User: How does a binder hold on to a patch of hydrophobic side chains bordered by charges, prolines and exposed backbone? My target is a nuclear transport factor 2 family protein from Actinomycetota.

Target: MPEPHPFRRAAESKDLELLRETLREDVVLHSPILFRGFEDRDVVAAVLTHVIAVFEDFRYLDEVVDGSTVVLRFKAMVGDRELEGIDLLELDADGKVAELTVFMRPLSAVNRFNERMIERFQASPPTAASPL

Starting 67-residue minibinder: SLKAQVRLYFDFFYMLAGKDKLAEELKSPEGEKKIDYFVDLFKKNKGNPKKVQKELMKEIYKEIKKH

The two are predicted to dock like this:
């Protein structure tokens, strides 16, 4: 059986340091909500730390690989709302994630996710004690 | 890193408010100095990061309203 991409493995295991290591230094993350992407490996890893904390019962259901493109379909809960999404990964020659685009549905669950992200930022100020 | 967390805080709230130009300006020397200022402030106040968080949000909202 093919091995899951390291990004998938790290995200499923909530291994934040491993997850960071799968990213290229100048990675870009395109969120499902914001027009501009987040840039830089450390910034993107920090975003993903919050995302992992907001999602409940997160699981990848499908992985499709086409050359340097990896598509990971997932489901999660945000409170009482189920959401479904896709992580679209573009890999570089070293297998690092150069670009990550996240798509999610339905709108009501995406709105709940955004609310929880805001709450997470407000409740979790930047600290040196953060694992990332 | 702490610096990445501070940068993310500015990026997230600026972009959420539709102020993408402010987020881009964070890459300028002036933006980098602002980020470093708050990184330093968080380092000096490890026992009370919420105090610094309030100052950070004040700066963010001030810039959003100004622009």
């Amino acid at each position: 059986m093919p091995e899951p991409h390291p990004f998938r493995r790290a995200a499923e295991s909530k291994d934040l340091e491993l997850l960071r290591e799968t990213l290229r230094e100048d990675v870009v993350l395109h969120s499902p909500i914001l027009f501009r992407g987040f840039e830089d490996r450390d910034v993107v890893a920090a975003v993903l730390t919050h995302v992992i904390a907001v999602f409940e019962d997160f699981r990848y259901l499908d992985e499709v690989v086409d050359g340097s493109t990896v598509v990971l379909r997932f489901k999660a809960m945000v409170g009482d709302r189920e959401l479904e999404g896709i992580d679209l990964l573009e890999l570089d020659a070293d297998g690092k994630v150069a670009e990550l685009t996240v798509f999610m549905r339905p709108l009501s669950a995406v709105n709940r996710f955004n609310e929880r992200m805001i709450e997470r930022f407000q409740a979790s100020p930047p600290t040196a004690a953060s694992p990332l | 890193s702490l610096k990445a967390q501070v940068r993310l805080y500015f990026d997230f709230f600026y972009m959420l408010a539709g102020k993408d130009k402010l987020a881009e300006e964070l890459k300028s020397p002036e933006g980098e100095k602002k980020i470093d200022y708050f990184v330093d402030l968080f380092k000096k106040n490890k026992g009370n990061p919420k105090k610094v968080q309030k100052e950070l949000m004040k700066e963010i909202y001030k810039e959003i309203k100004k622009h």

Reply: This binder lays its first helix across target Leu34, Phe38, Val47 and Phe121, while its fourth meets the stretch around target Pro125. All structures and outcomes here are computed predictions about the interface, not measurements.

User: What does V6T/L8K do? In helix 1, binder Val6 touches target Pro126, and Leu8 sits among target Phe38, Val43, Ala46, Val47 and Phe121.

Reply: It is predicted to impair binding severely. The mutant has no reliable pose. Burying lysine's charge is a likely cause, though the edits aren't separated.

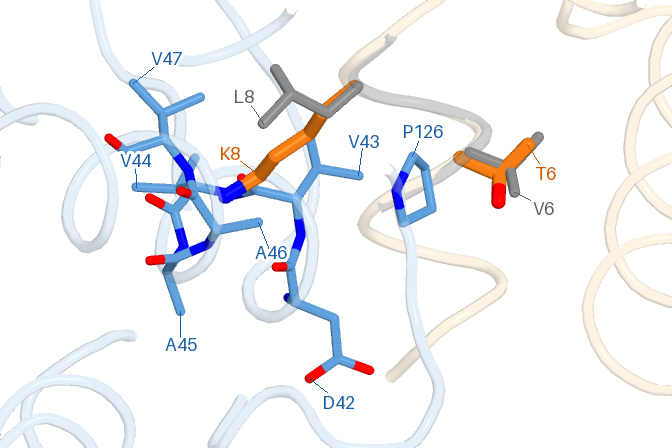
V6T/L8K overlaid on the parent's pose near target Val43, Val47 and Pro126, with old side chains gray, new ones orange and target residues blue. Each close-up shows one of several predicted models, with close polar atoms joined by dashes; the text counts only contacts that most of the models share.

User: And L8V, in that same hydrophobic cluster?

Reply: The prediction is about level, so the parent sequence stays. Valine keeps target Val43, Val47 and Phe121 but loses Phe38 and Ala46. A smaller nonpolar group apparently suffices.

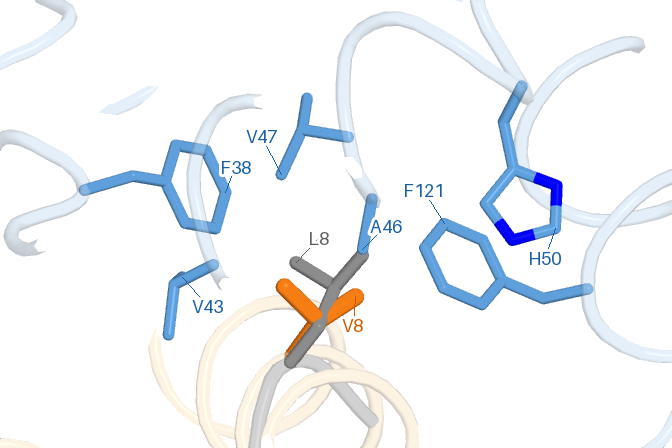
L8V beside target Val43, Val47 and Phe121.

User: What about L8R there?

Reply: That is a large predicted loss. The binder can't be placed with confidence, and this single edit suggests that the cluster rejects a positive charge.

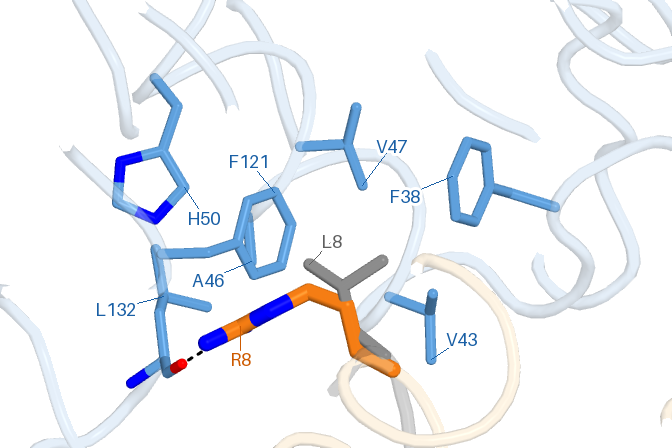
L8R near target Phe38, Val47 and Phe121.

User: L2G/Y9Q? Binder Leu2 touches target Pro126 and Thr127. Binder Tyr9 lies against target Phe121 and Pro126, hydrogen-bonding to the former's backbone.

Reply: The mutant comes out behind in the prediction. Both replacements only graze the target, and position 9's hydrogen bond disappears. Thinner packing probably outweighs the contacts gained elsewhere.

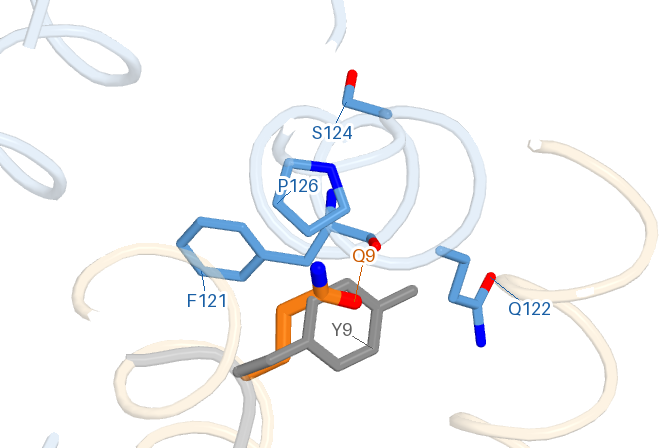
Y9Q beside target Phe121, Ser124 and Pro126.

User: L2E/Q53A changes that leucine along with binder Gln53 in helix 4, which hydrogen-bonds to the backbone of target Phe121 and Gln122.

Reply: The pair is predicted to impair binding. No dependable pose emerges. Alanine cannot make those side-chain bonds, but glutamate may also pack poorly.

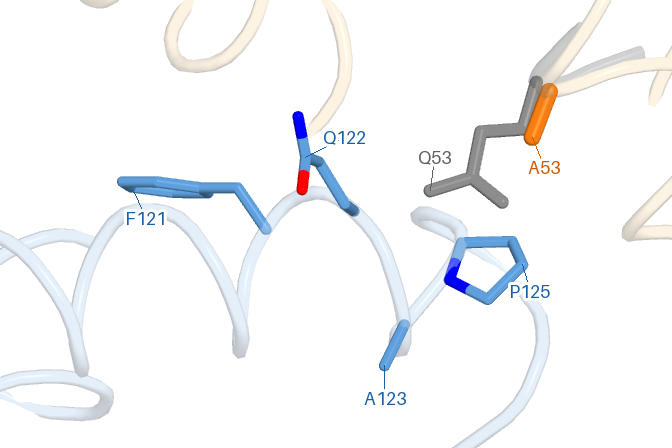
Q53A near target Phe121, Gln122 and Pro125.

User: How about Y9R, replacing the tyrosine against target Phe121 and Pro126?

Reply: It is a predicted gain and becomes the parent sequence. Arg9 keeps both neighbors and hydrogen-bonds to target Ser124's backbone instead. Its long stem plausibly preserves packing while its tip reaches the loop. Binder Phe12 and Phe13 also pick up contacts.

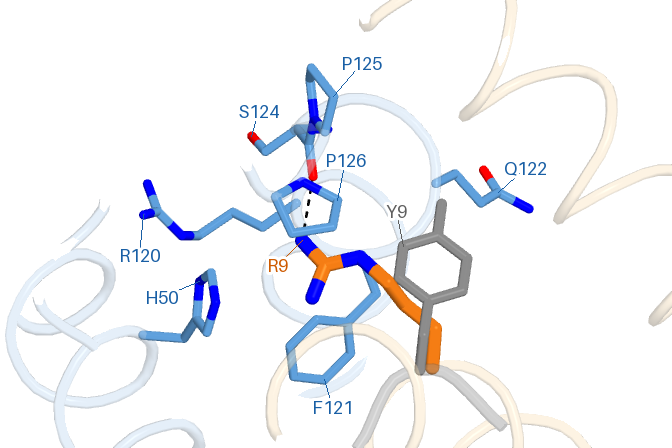
Y9R with target Phe121, Ser124 and Pro126.

User: F12E? Binder Phe12, in helix 1, now nestles among target Leu34, Phe38, Ile118 and Phe121.

Reply: This falls far behind in the prediction, with no trustworthy pose. A carboxylate would presumably shed water here with little to compensate.

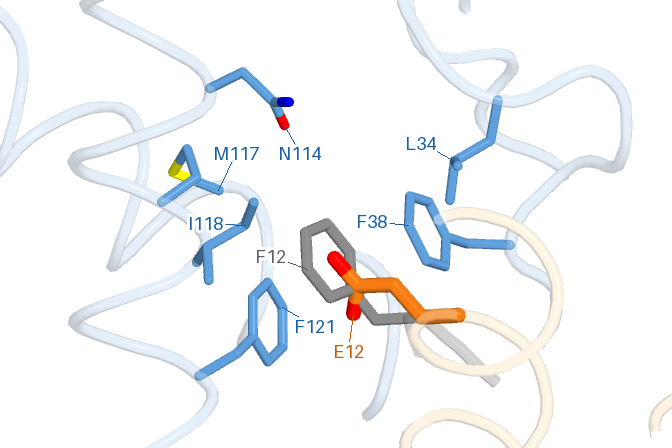
F12E near target Leu34, Phe38 and Phe121.

User: F12W/P49A enlarges that ring and replaces binder Pro49, which touches target Pro125 from helix 4.

Reply: The result is a predicted loss. Trp12 trades target Ile118 for Met117, while Ala49 retains the proline's contact. The bulkier ring may fit less well, though neither edit is isolated.

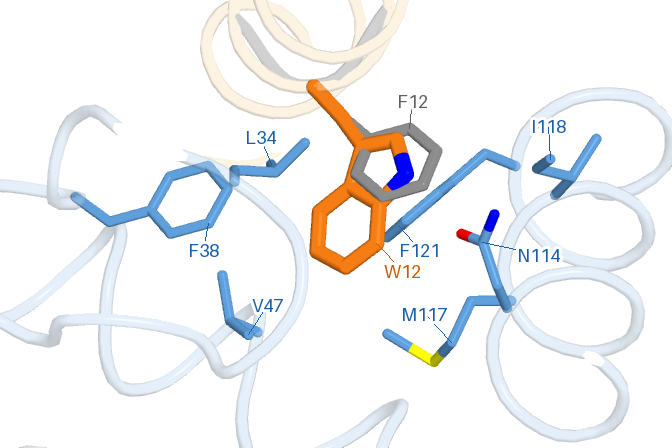
F12W among target Phe38, Met117 and Ile118.

User: M15Y/P49S? Besides that proline, it changes binder Met15, which rests on the target loop at Leu34, Phe35, Arg36 and Phe38.

Reply: Predicted binding is essentially unchanged, and neither edit is kept. Tyr15 holds those neighbors except target Phe35, and Ser49 still meets target Pro125. Both positions seem fairly tolerant.

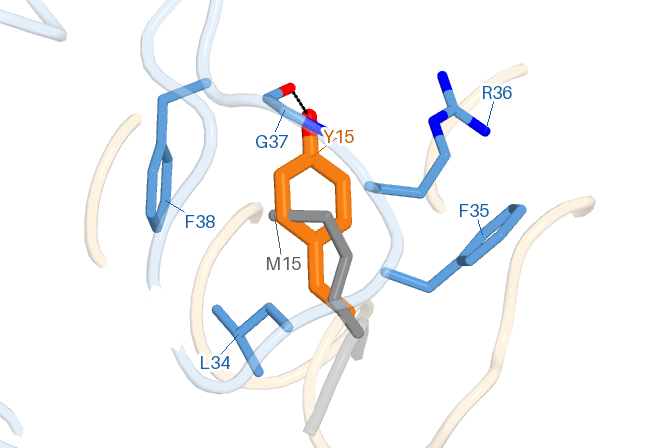
M15Y beside target Leu34, Arg36 and Phe38.

User: What of L8F? Binder Leu8 currently contacts target Phe38, Ala46, Val47 and Phe121.

Reply: It roughly ties in the prediction, so leucine stays. The ring exchanges target Ala46 for Val43, consistent with a site accepting nonpolar groups of several sizes.

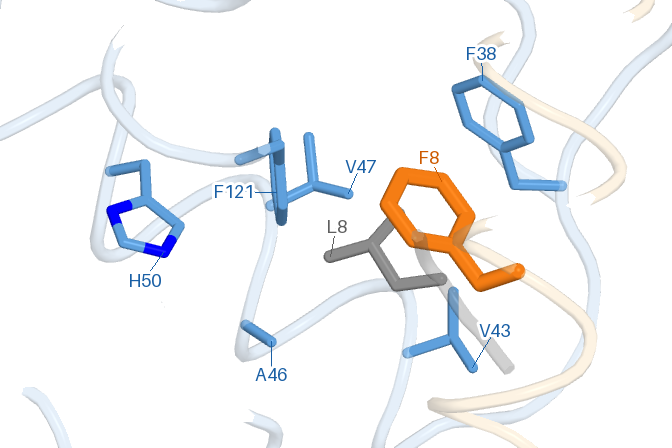
L8F among target Phe38, Val43, Val47 and Phe121.

User: P49G/Q53D? Both binder residues touch target Pro125, and Gln53 still bonds to the target backbone.

Reply: The predicted loss is large, and the pose is uncertain. Aspartate cannot donate hydrogen bonds as glutamine does, and glycine may loosen helix 4. Either could contribute.

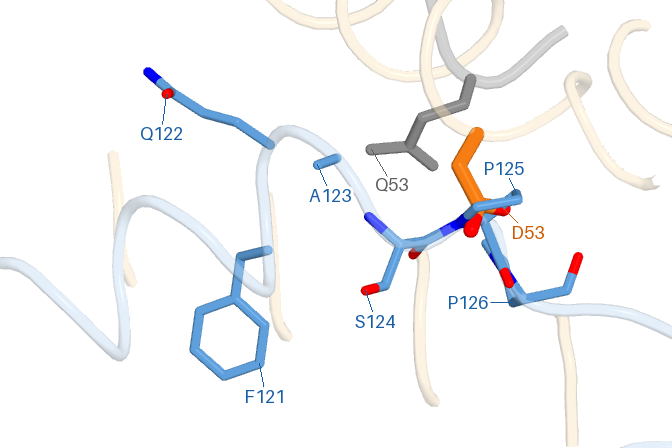
Q53D overlaid on the parent's pose near target Phe121, Gln122 and Pro125.

User: F12Y/F13M? Binder Phe12 occupies the hydrophobic patch, and Phe13 touches target Ile118, Phe121 and Gln122.

Reply: Together they are predicted to impair binding. Tyr12 gains a hydrogen bond to target Asn114, but Met13 makes no lasting contact. Losing the ring at 13 may be the cost.

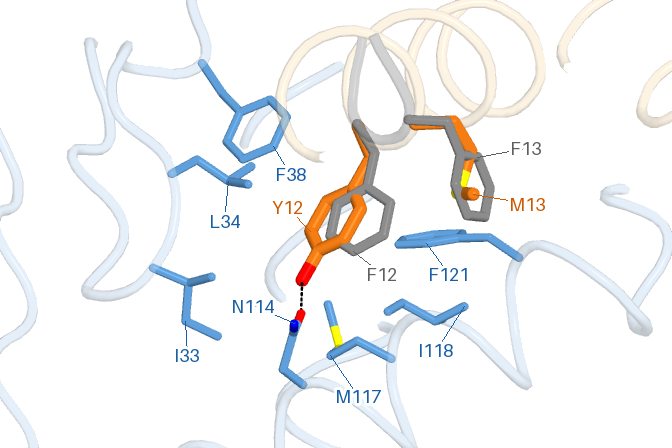
F12Y/F13M with target Asn114, Ile118 and Phe121.

User: And L8Y/F13W, at two binder positions that touch target Phe121?

Reply: That mutant comes out far behind in the prediction. Without a credible pose, a buried hydroxyl at 8 and crowding at 13 are only guesses.

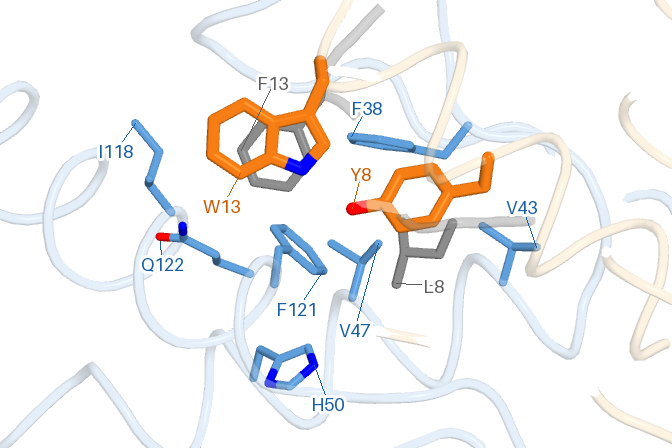
L8Y/F13W near target Phe38, Ile118 and Phe121.

User: R7P/F42L? Binder Arg7 just brushes target Val43, and binder Phe42, in helix 3, leans on target Pro126.

Reply: A heavy predicted loss follows, with no convincing placement. Proline probably disrupts helix 1, although removing the ring could matter too.

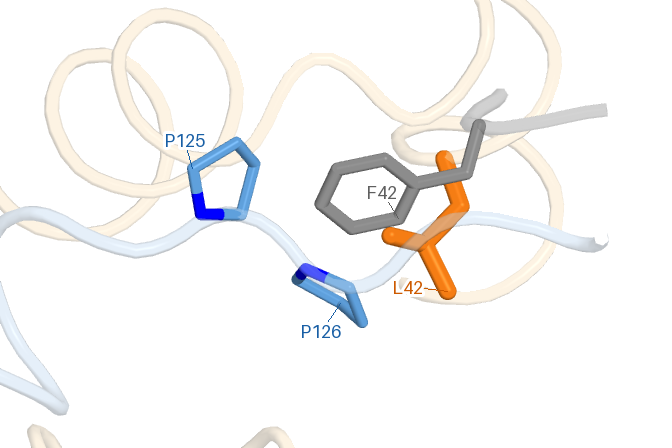
F42L near target Pro125 and Pro126.

User: Q5L/M15N? Binder Gln5 touches target Pro126 and hydrogen-bonds to target His50, while Met15 covers the loop around target Arg36.

Reply: This is predicted to improve binding, and both edits join the parent sequence. Leu5 keeps target Pro126 without the hydrogen bond, Asn15 keeps only target Leu34 and Arg36, and binder Ser1's backbone bonds to target Asp42. Leucine may suit the nonpolar proline ring, but the contacts don't clearly explain the gain.

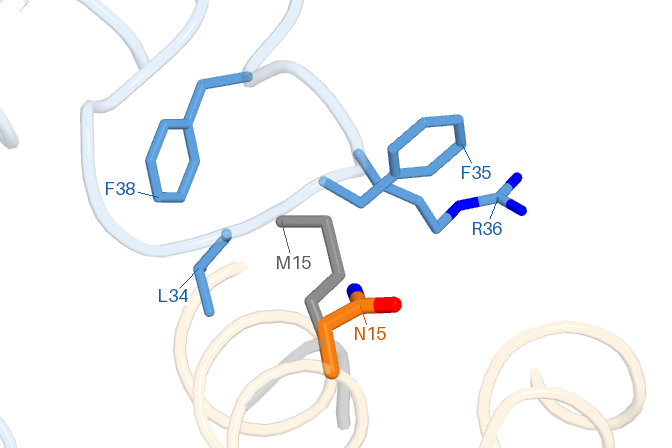
M15N beside target Leu34 and Arg36.

User: L16Y/Q53M? Binder Leu16 touches target Leu34 and Ile118 from helix 1, and Gln53 retains its bonds to the target backbone.

Reply: The prediction puts it behind. Tyr16 adds contact with target Ile33 and a hydrogen bond to target Asn114. Met53 lies against target Gln122 and Pro125 without the backbone bonds, which plausibly costs more than tyrosine adds.

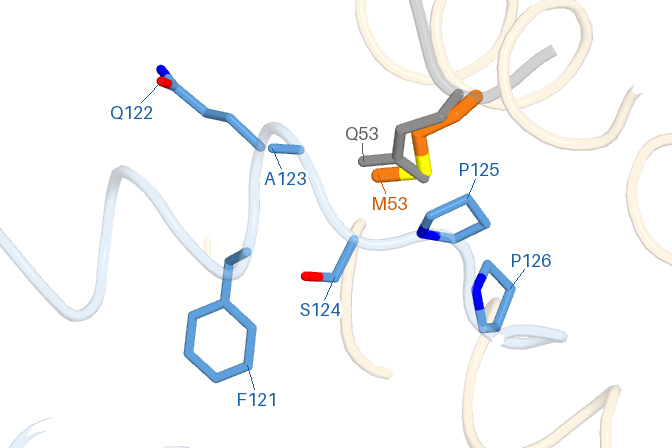
Q53M with target Phe121, Gln122 and Pro125.

User: L8F/F12Y? Both binder residues touch target Phe38 and Phe121. Leu8 also reaches target Val43 and Val47, and Phe12 target Leu34 and Ile118.

Reply: It is a large predicted gain, and both edits are kept. Phe8 has leucine's neighbors, while Tyr12 loses target Ile118. Binder Leu5 now reaches target Val43, and binder Asp11 forms a salt bridge with target Arg36. The rings may seat the helix better together, though their contacts don't show why. L8F alone is neutral in an earlier parent sequence, so neither edit can take sole credit.

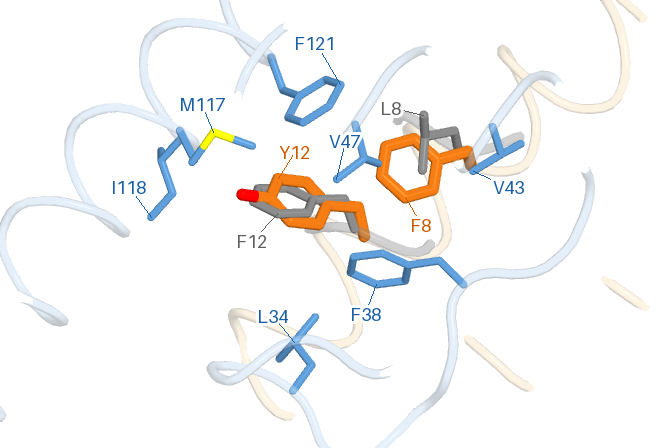
L8F/F12Y among target Leu34, Phe38, Val47 and Phe121.

User: Which design is best overall?

Reply: The one carrying Q5L/L8F/Y9R/F12Y/M15N comes out far ahead of the start in the prediction, with a confidently modelled interface.

Its sequence: SLKALVRFRFDYFYNLAGKDKLAEELKSPEGEKKIDYFVDLFKKNKGNPKKVQKELMKEIYKEIKKH

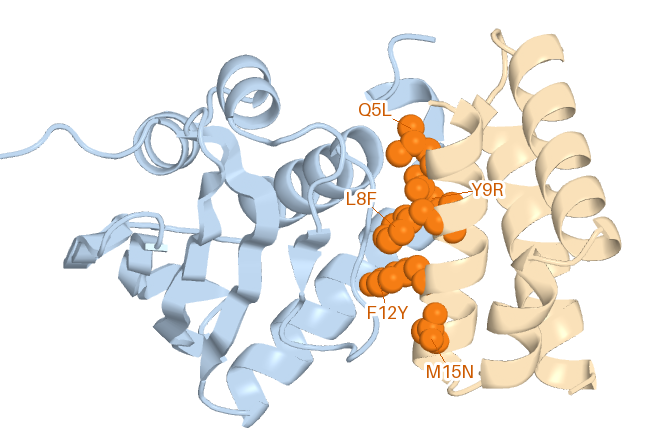
The final complex, with the target pale blue, the binder pale orange and side chains that differ from the start as orange spheres.

User: So what does this target want from a binder?

Reply: The predictions favor a helix with a nonpolar residue at binder position 8 and aromatic rings at 12 and 13, covering the patch around target Phe38 and Phe121. The best combination seen is Phe8, Tyr12 and Phe13, with binder Leu16 alongside.

At the rim, they favor binder Arg9 and Gln53 hydrogen-bonding to the target backbone, and binder Leu2, Leu5 and Phe42 surrounding target Pro126. Binder positions 15 and 49 appear to allow more variety.

They disfavor a positive charge at 8 and a negative one at 12. Paired edits also suggest avoiding proline within helix 1, tryptophan at 12 or 13, and replacement of Leu2 or Gln53. An extra hydrogen bond does not guarantee a predicted gain when other contacts are lost with it.